Shaping a nanobody against a DinI family protein

The binder covers a surface of this Enterobacterales DinI family protein made of helices, neighbouring strands and loops, where hydrophobic side chains lie among many acidic ones. Nothing here is tested in an assay: structures and effects on binding alike come from computation.

Target sequence: MRVEIKIDRRNEKSLPSDGLEQIDRELKKRLNKKYHSTETSTRFATATDIVITGASKDASKVIRKMVEEMFEEADEWLVCEEIEIA

Starting nanobody: QVQLQESGGGLVQAGGSLRLSCKASGIRLVTPTMTWYRQAPGKERELVALISIMEAPKTVDSVKGRFTISRDNVQNTVYLEMNNLKPEDTAVYYCNARLPSKGLDYWGQGTQVTVSS

Numbering is sequential along each chain, not by an antibody scheme. Every swap is in the binder, whose variable loops are CDR1, CDR2 and CDR3. Each variant is compared with the parent, the best design so far, and replaces it only by improving on it.

Problem. Classify the predicted effect of isoleucine 53 to serine, in CDR2, on affinity: enhancing, neutral or detrimental?

Solution. Detrimental. Neither parent nor variant docks convincingly, so contacts cannot explain it, though the loss of hydrophobic bulk may matter.

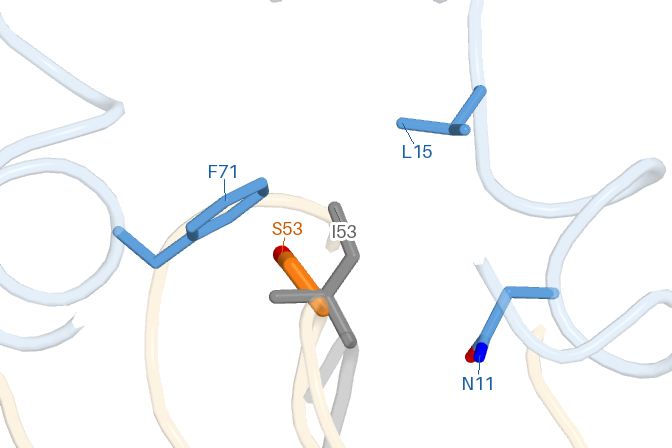
Isoleucine 53 to serine with target Asn11, Leu15 and Phe71, the old side chain gray, the new one orange and target residues blue. Only one of the repeated predictions is pictured each time, with dashes for its possible hydrogen bonds; a bond that most other predictions lack is treated as absent in the text.

Problem. Would you expect methionine 54 to leucine, in CDR2, to help the binder engage the target?

Solution. No, predicted engagement seems unaffected. Both side chains are hydrophobic and similar in size, and the placement stays uncertain.

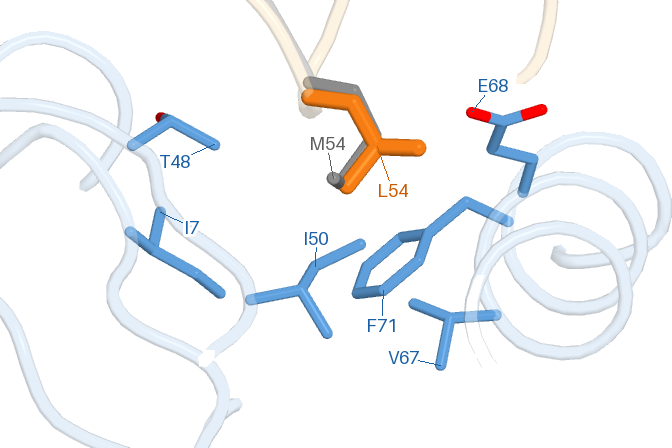
Methionine 54 to leucine with target Ile50, Val67 and Phe71.

Problem. How is the computed favourability of binding affected by methionine 54 to isoleucine?

Solution. It is essentially unaffected. Branching near the backbone appears tolerated, but no dependable binding mode emerges.

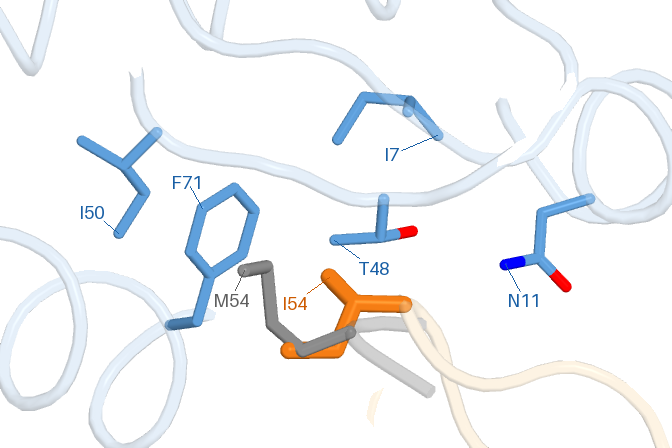
Methionine 54 to isoleucine with target Ile7, Ile50 and Phe71.

Problem. Classify the predicted effect of threonine 31 to arginine (CDR1), alanine 56 to asparagine (CDR2) and serine 101 to proline (CDR3).

Solution. Detrimental. Added charge, added polarity and a stiffer backbone arrive together, and without trustworthy contacts none can be singled out.

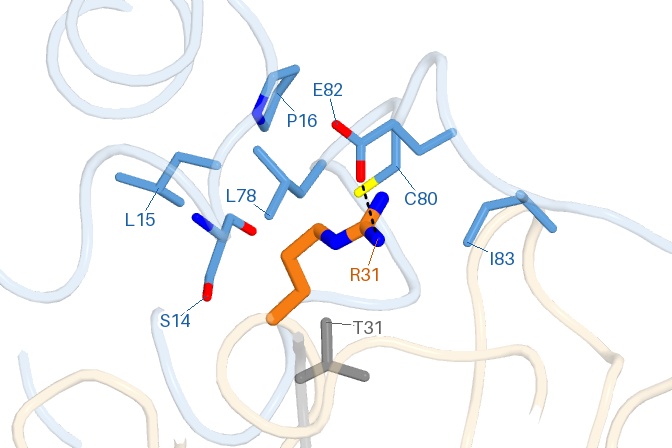
Threonine 31 to arginine with target Leu15, Leu78 and Cys80.

Problem. Would you expect isoleucine 51 to threonine, in CDR2, to aid engagement?

Solution. No, the prediction hardly moves. A smaller, more polar side chain leaves the docking unresolved.

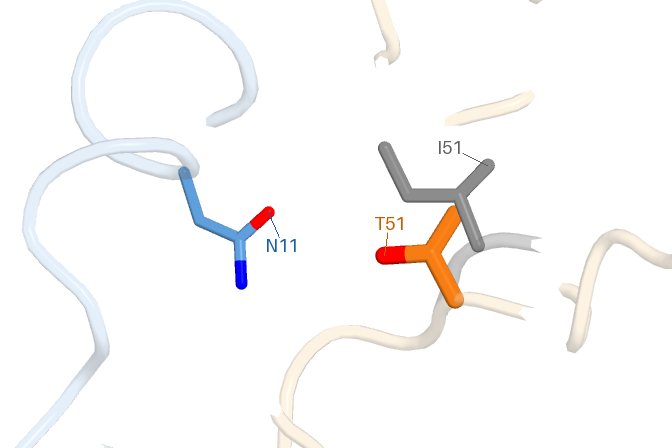
Isoleucine 51 to threonine with target Asn11.

Problem. How does computed favourability respond to valine 30 to asparagine (CDR1), isoleucine 53 to tryptophan and serine 101 to glutamate?

Solution. It goes down. Glutamate may suit an acidic target poorly and tryptophan may be too bulky, but no reliable structure supports either guess.

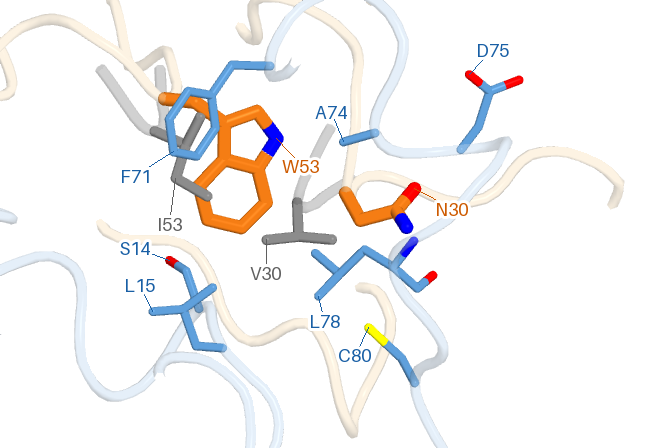
Isoleucine 53 to tryptophan and valine 30 to asparagine with target Leu15, Phe71 and Leu78.

Problem. Classify the predicted effect of arginine 28 to tyrosine (CDR1), isoleucine 53 to serine and methionine 54 to asparagine.

Solution. Detrimental. The placement remains unsettled. Ser53 is unfavourable alone, so it may account for the decline.

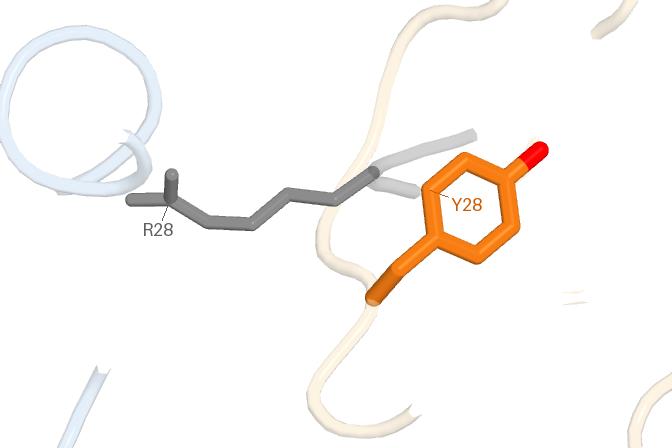
Arginine 28 to tyrosine, with the old binder laid onto the new pose and no target residue close enough to draw.

Problem. Would you expect valine 30 to threonine to help?

Solution. No, modelled engagement seems unchanged. A hydroxyl replaces a methyl in a similar shape, and the docking stays ambiguous.

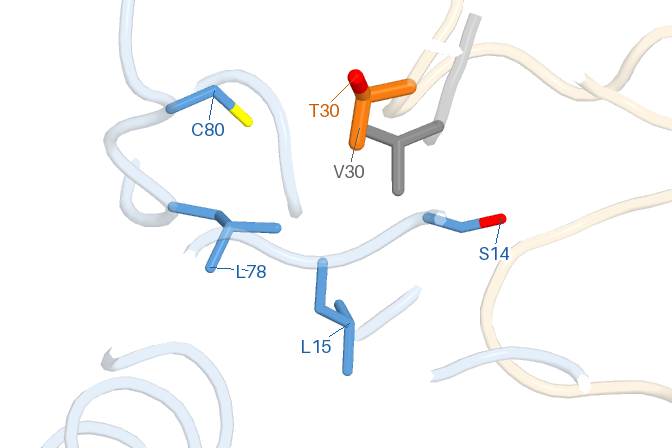
Valine 30 to threonine with target Ser14, Leu15 and Leu78.

Problem. How is computed favourability affected by isoleucine 27 to threonine, in CDR1?

Solution. It stays about level. Making this position more polar does not settle where the binder sits.

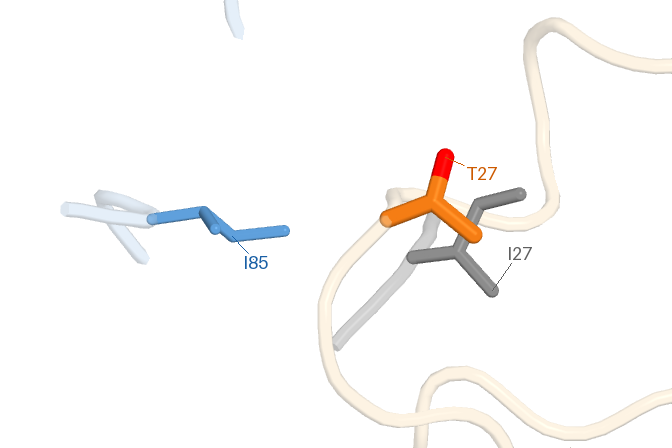
Isoleucine 27 to threonine with target Ile85.

Problem. Classify the predicted effect of arginine 28 to serine, threonine 31 to methionine and isoleucine 53 to glutamate.

Solution. Detrimental. There are no firm contacts to consult, though losing a positive charge and adding a negative one could disfavour an acidic partner.

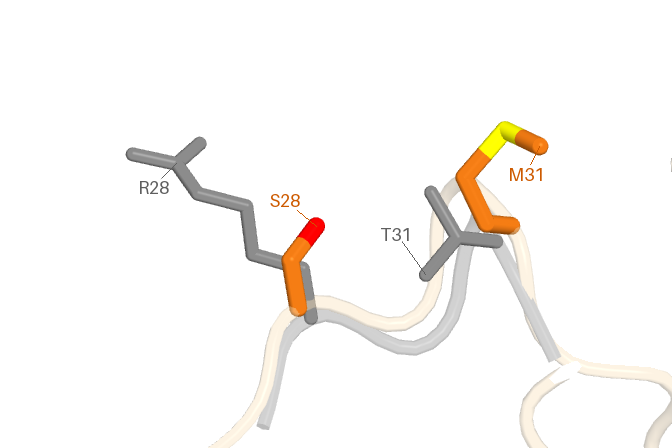
Arginine 28 to serine and threonine 31 to methionine, with the old binder laid onto the new pose and no target residue within drawing range.

Problem. Would you expect isoleucine 51 to tyrosine to aid engagement?

Solution. No, it is predicted to make little difference. Like threonine here, the aromatic ring yields no credible docking.

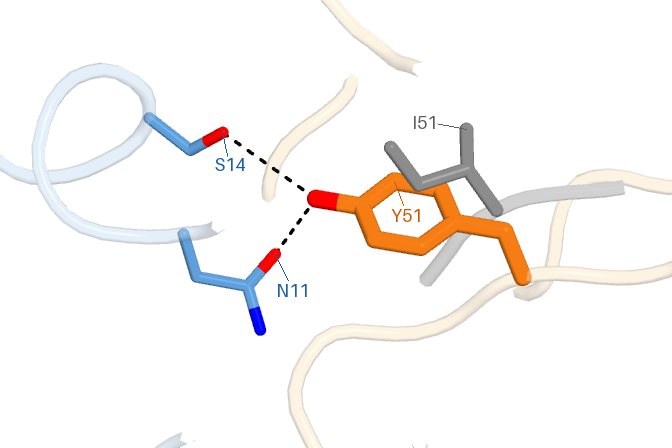
Isoleucine 51 to tyrosine with target Asn11 and Ser14.

Problem. How is computed favourability affected by threonine 31 to histidine?

Solution. It goes up, and this variant becomes the parent. With Thr31 the placement is uncertain; now it is well defined. His31 rests against target Ala74, Asp75 and Leu78 and hydrogen bonds to the Leu78 backbone. A flat ring with polar nitrogens plausibly suits this partly greasy, partly polar spot.

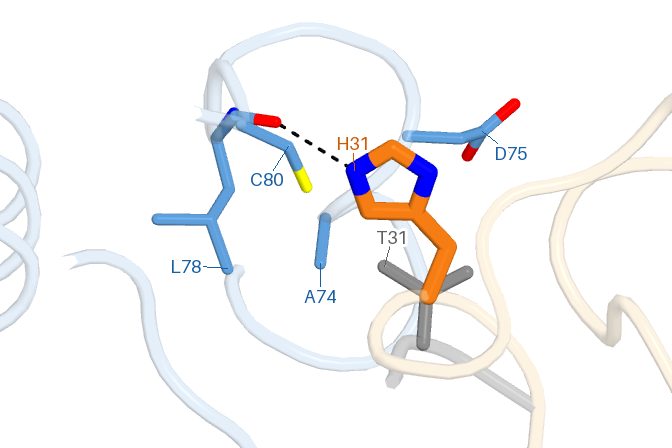
Threonine 31 to histidine with target Ala74, Asp75 and Leu78.

Problem. Classify the predicted effect of arginine 28 to isoleucine, alanine 56 to asparagine and serine 101 to lysine.

Solution. Neutral. Ile28 meets target Cys80 as arginine does. Where Ala56 only grazes the target, Asn56 hydrogen bonds to its Thr48 backbone. Lys101 lies against target Glu69 and Glu72 but gives up serine's hydrogen bonds to Glu72 and Asp75. Binder Ser52 and Glu55 also lose backbone bonds to target Asn11, so gains and losses may cancel.

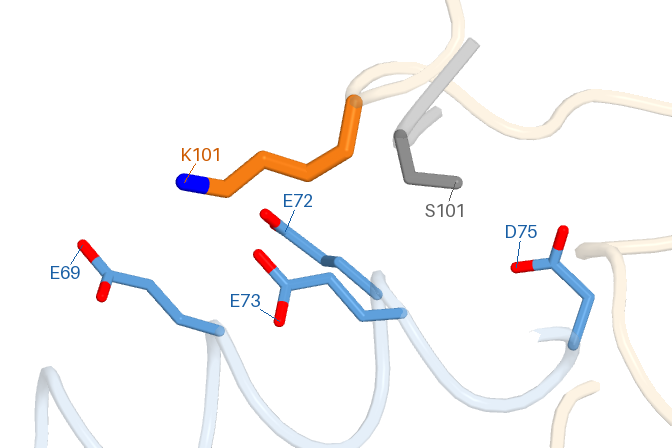
Serine 101 to lysine with target Glu69, Glu72, Glu73 and Asp75.

Problem. Would you expect histidine 31 to arginine, proline 57 to glycine (CDR2) and lysine 102 to arginine (CDR3) to help?

Solution. No, they should hinder predicted engagement. Arg31 keeps the bond to the target's Leu78 backbone but trades packing on Ala74 and Leu78 for Cys80. Gly57 loses proline's contact with target Arg10. Lys102 forms salt bridges with target Asp75 and Glu76, whereas Arg102 pairs only with Asp75. Binder Val30 and Ile53 also leave target Leu78 and Leu15, respectively. Any of these losses could contribute.

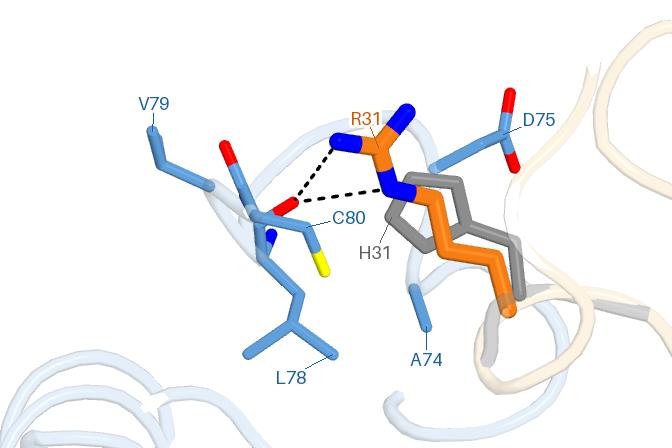
Histidine 31 to arginine with target Ala74, Asp75, Leu78 and Cys80.

Problem. How does computed favourability respond to methionine 54 to leucine, alanine 56 to asparagine and serine 101 to lysine?

Solution. It goes up, giving a new parent. Leu54 keeps methionine's contacts with target Ile50, Val67 and Phe71 and adds Glu68. Asn56 goes beyond alanine's light touch, meeting target Ala47 and hydrogen bonding to both backbone and side chain of Thr48. Lys101 exchanges serine's hydrogen bonds for a salt bridge with target Glu73. Leu54 alone and the other swaps alongside Ile28 are both neutral in earlier variants, so the benefit may depend on the combination.

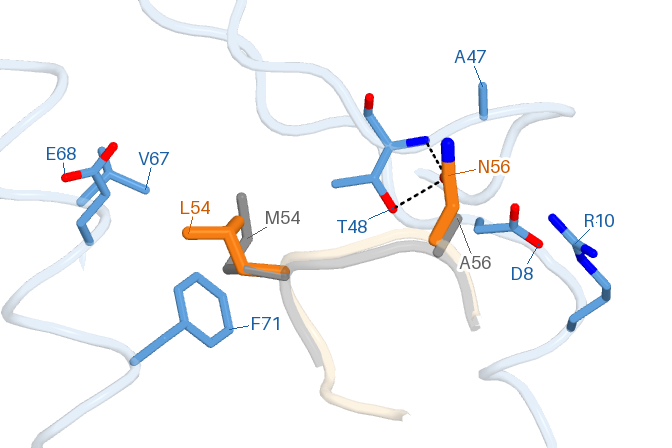
Methionine 54 to leucine and alanine 56 to asparagine with target Ala47, Thr48, Val67 and Phe71.

Problem. Classify the predicted effect of serine 52 to proline, leucine 54 to glutamate and glutamate 55 to methionine, all in CDR2.

Solution. Strongly detrimental, and the defined placement is lost. Ser52 bonds through its backbone to target Asn11, and proline, which constrains the backbone and lacks an amide hydrogen, may disrupt that. Glu54 would put a charge into leucine's hydrophobic patch, beside target Glu68. Glu55 makes only glancing contact in the parent, so it seems the least likely cause, though no swap is isolated.

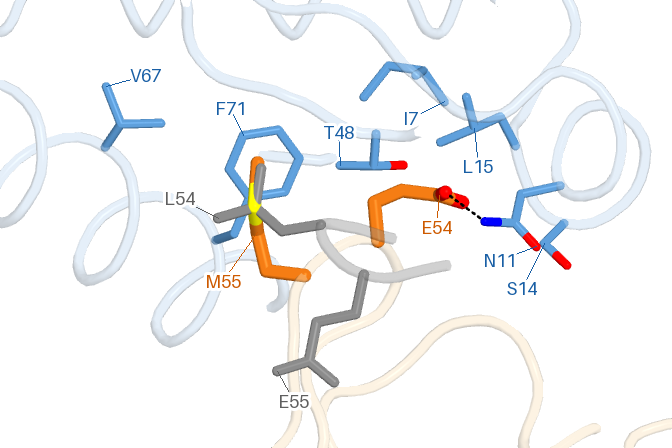
Leucine 54 to glutamate and glutamate 55 to methionine with target Asn11, Thr48, Val67 and Phe71.

Problem. Would you expect methionine 34 to serine, in CDR1, to aid engagement?

Solution. Yes, it is predicted to help, and it is carried forward. Neither residue touches the target consistently, so the effect is presumably indirect, perhaps through loop positioning. Binder Leu99 and Lys102 gain packing on target Glu72 and Asp75, respectively, while binder Arg71 loses a hydrogen bond to target Ser14.

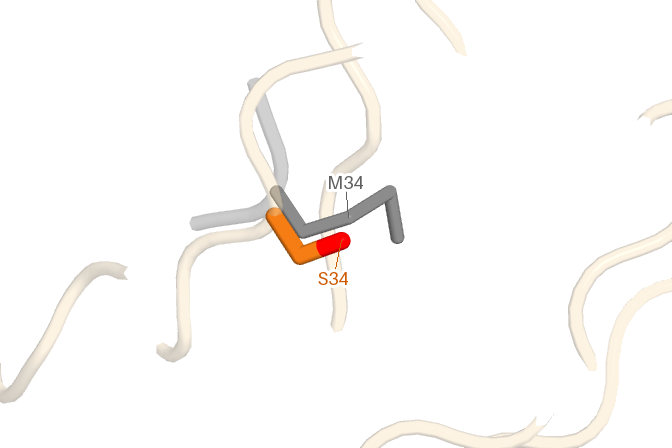
Methionine 34 to serine, with no target residue near enough to draw.

Problem. How is computed favourability affected by arginine 28 to isoleucine, threonine 33 to valine (CDR1) and glutamate 55 to threonine?

Solution. It goes down. The swapped positions explain little: 28 still meets target Cys80, 33 makes no lasting contact, and 55 still brushes target Asn11 and Thr48. Elsewhere, binder Ile51, Ile53 and Leu99 lose target Asn11, Ile7 and Glu72, respectively, suggesting an unfavourable shift of the loops.

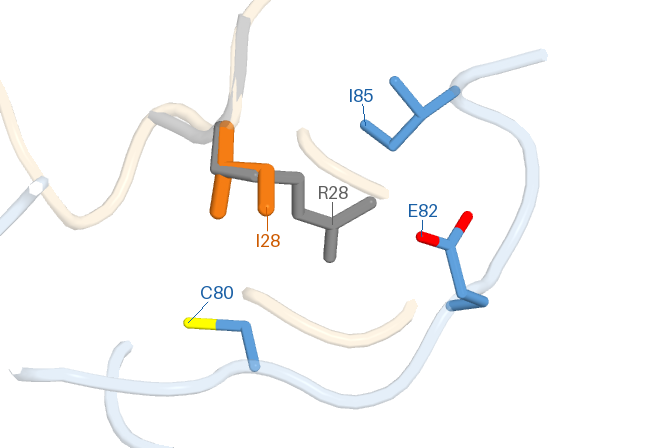
Arginine 28 to isoleucine with target Cys80, Glu82 and Ile85.

Problem. Classify the predicted effect of arginine 28 to isoleucine, proline 32 to tyrosine (CDR1) and threonine 33 to valine.

Solution. Enhancing, and the swaps are kept. Ile28 retains arginine's contact with target Cys80 and adds hydrophobic Ile83. Positions 32 and 33 make no persistent contact before or after. In the binder's framework, Arg71 regains its bond to target Ser14, and Val74 pairs backbones with target Glu84. The previous variant shares Ile28 and Val33, so the difference lies in adding Tyr32, keeping Glu55, or both.

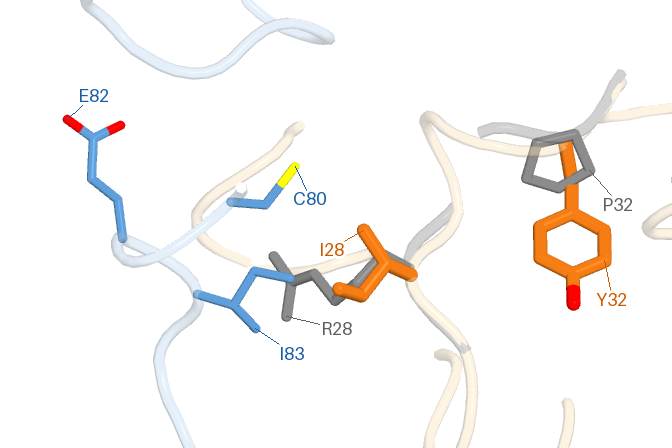
Arginine 28 to isoleucine and proline 32 to tyrosine with target Cys80, Glu82 and Ile83.

This variant is the best overall, predicted to be far better than the start and to form a well-defined interface. It carries Ile28, His31, Tyr32, Val33, Ser34, Leu54, Asn56 and Lys101.

Final nanobody: QVQLQESGGGLVQAGGSLRLSCKASGIILVHYVSTWYRQAPGKERELVALISILENPKTVDSVKGRFTISRDNVQNTVYLEMNNLKPEDTAVYYCNARLPKKGLDYWGQGTQVTVSS

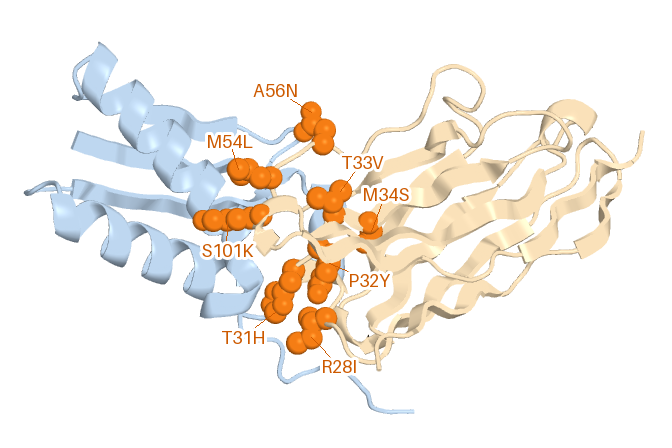
The whole final complex, with the target pale blue, the binder pale orange and side chains that differ from the start as orange spheres.

The predictions favour histidine at binder position 31, packing beside target Leu78 and bonding to its backbone. They favour medium-sized hydrophobic side chains nearby: Val30 against target Leu15 and Leu78, Ile53 against Ile7, Leu15 and Phe71, and Leu54 against Val67 and Phe71. With support only from combined swaps, they favour Ile28 at target Cys80 and Ile83, a hydrogen-bonding Asn56 at Thr48, and Lys101, which joins Lys102 in pairing with the acidic Glu69, Glu73, Asp75 and Glu76. Binder framework residues Arg71, Asn73 and Val74 add backbone bonds to target Ser14, Lys13 and Glu84, and a small serine at binder position 34 seems to help indirectly.

The predictions argue against replacing binder Ile53, since every variant that does so fares worse. More tentatively, they disfavour polar or acidic residues at 54, proline at 52, glycine at 57 and arginine at 31, each seen only alongside other swaps.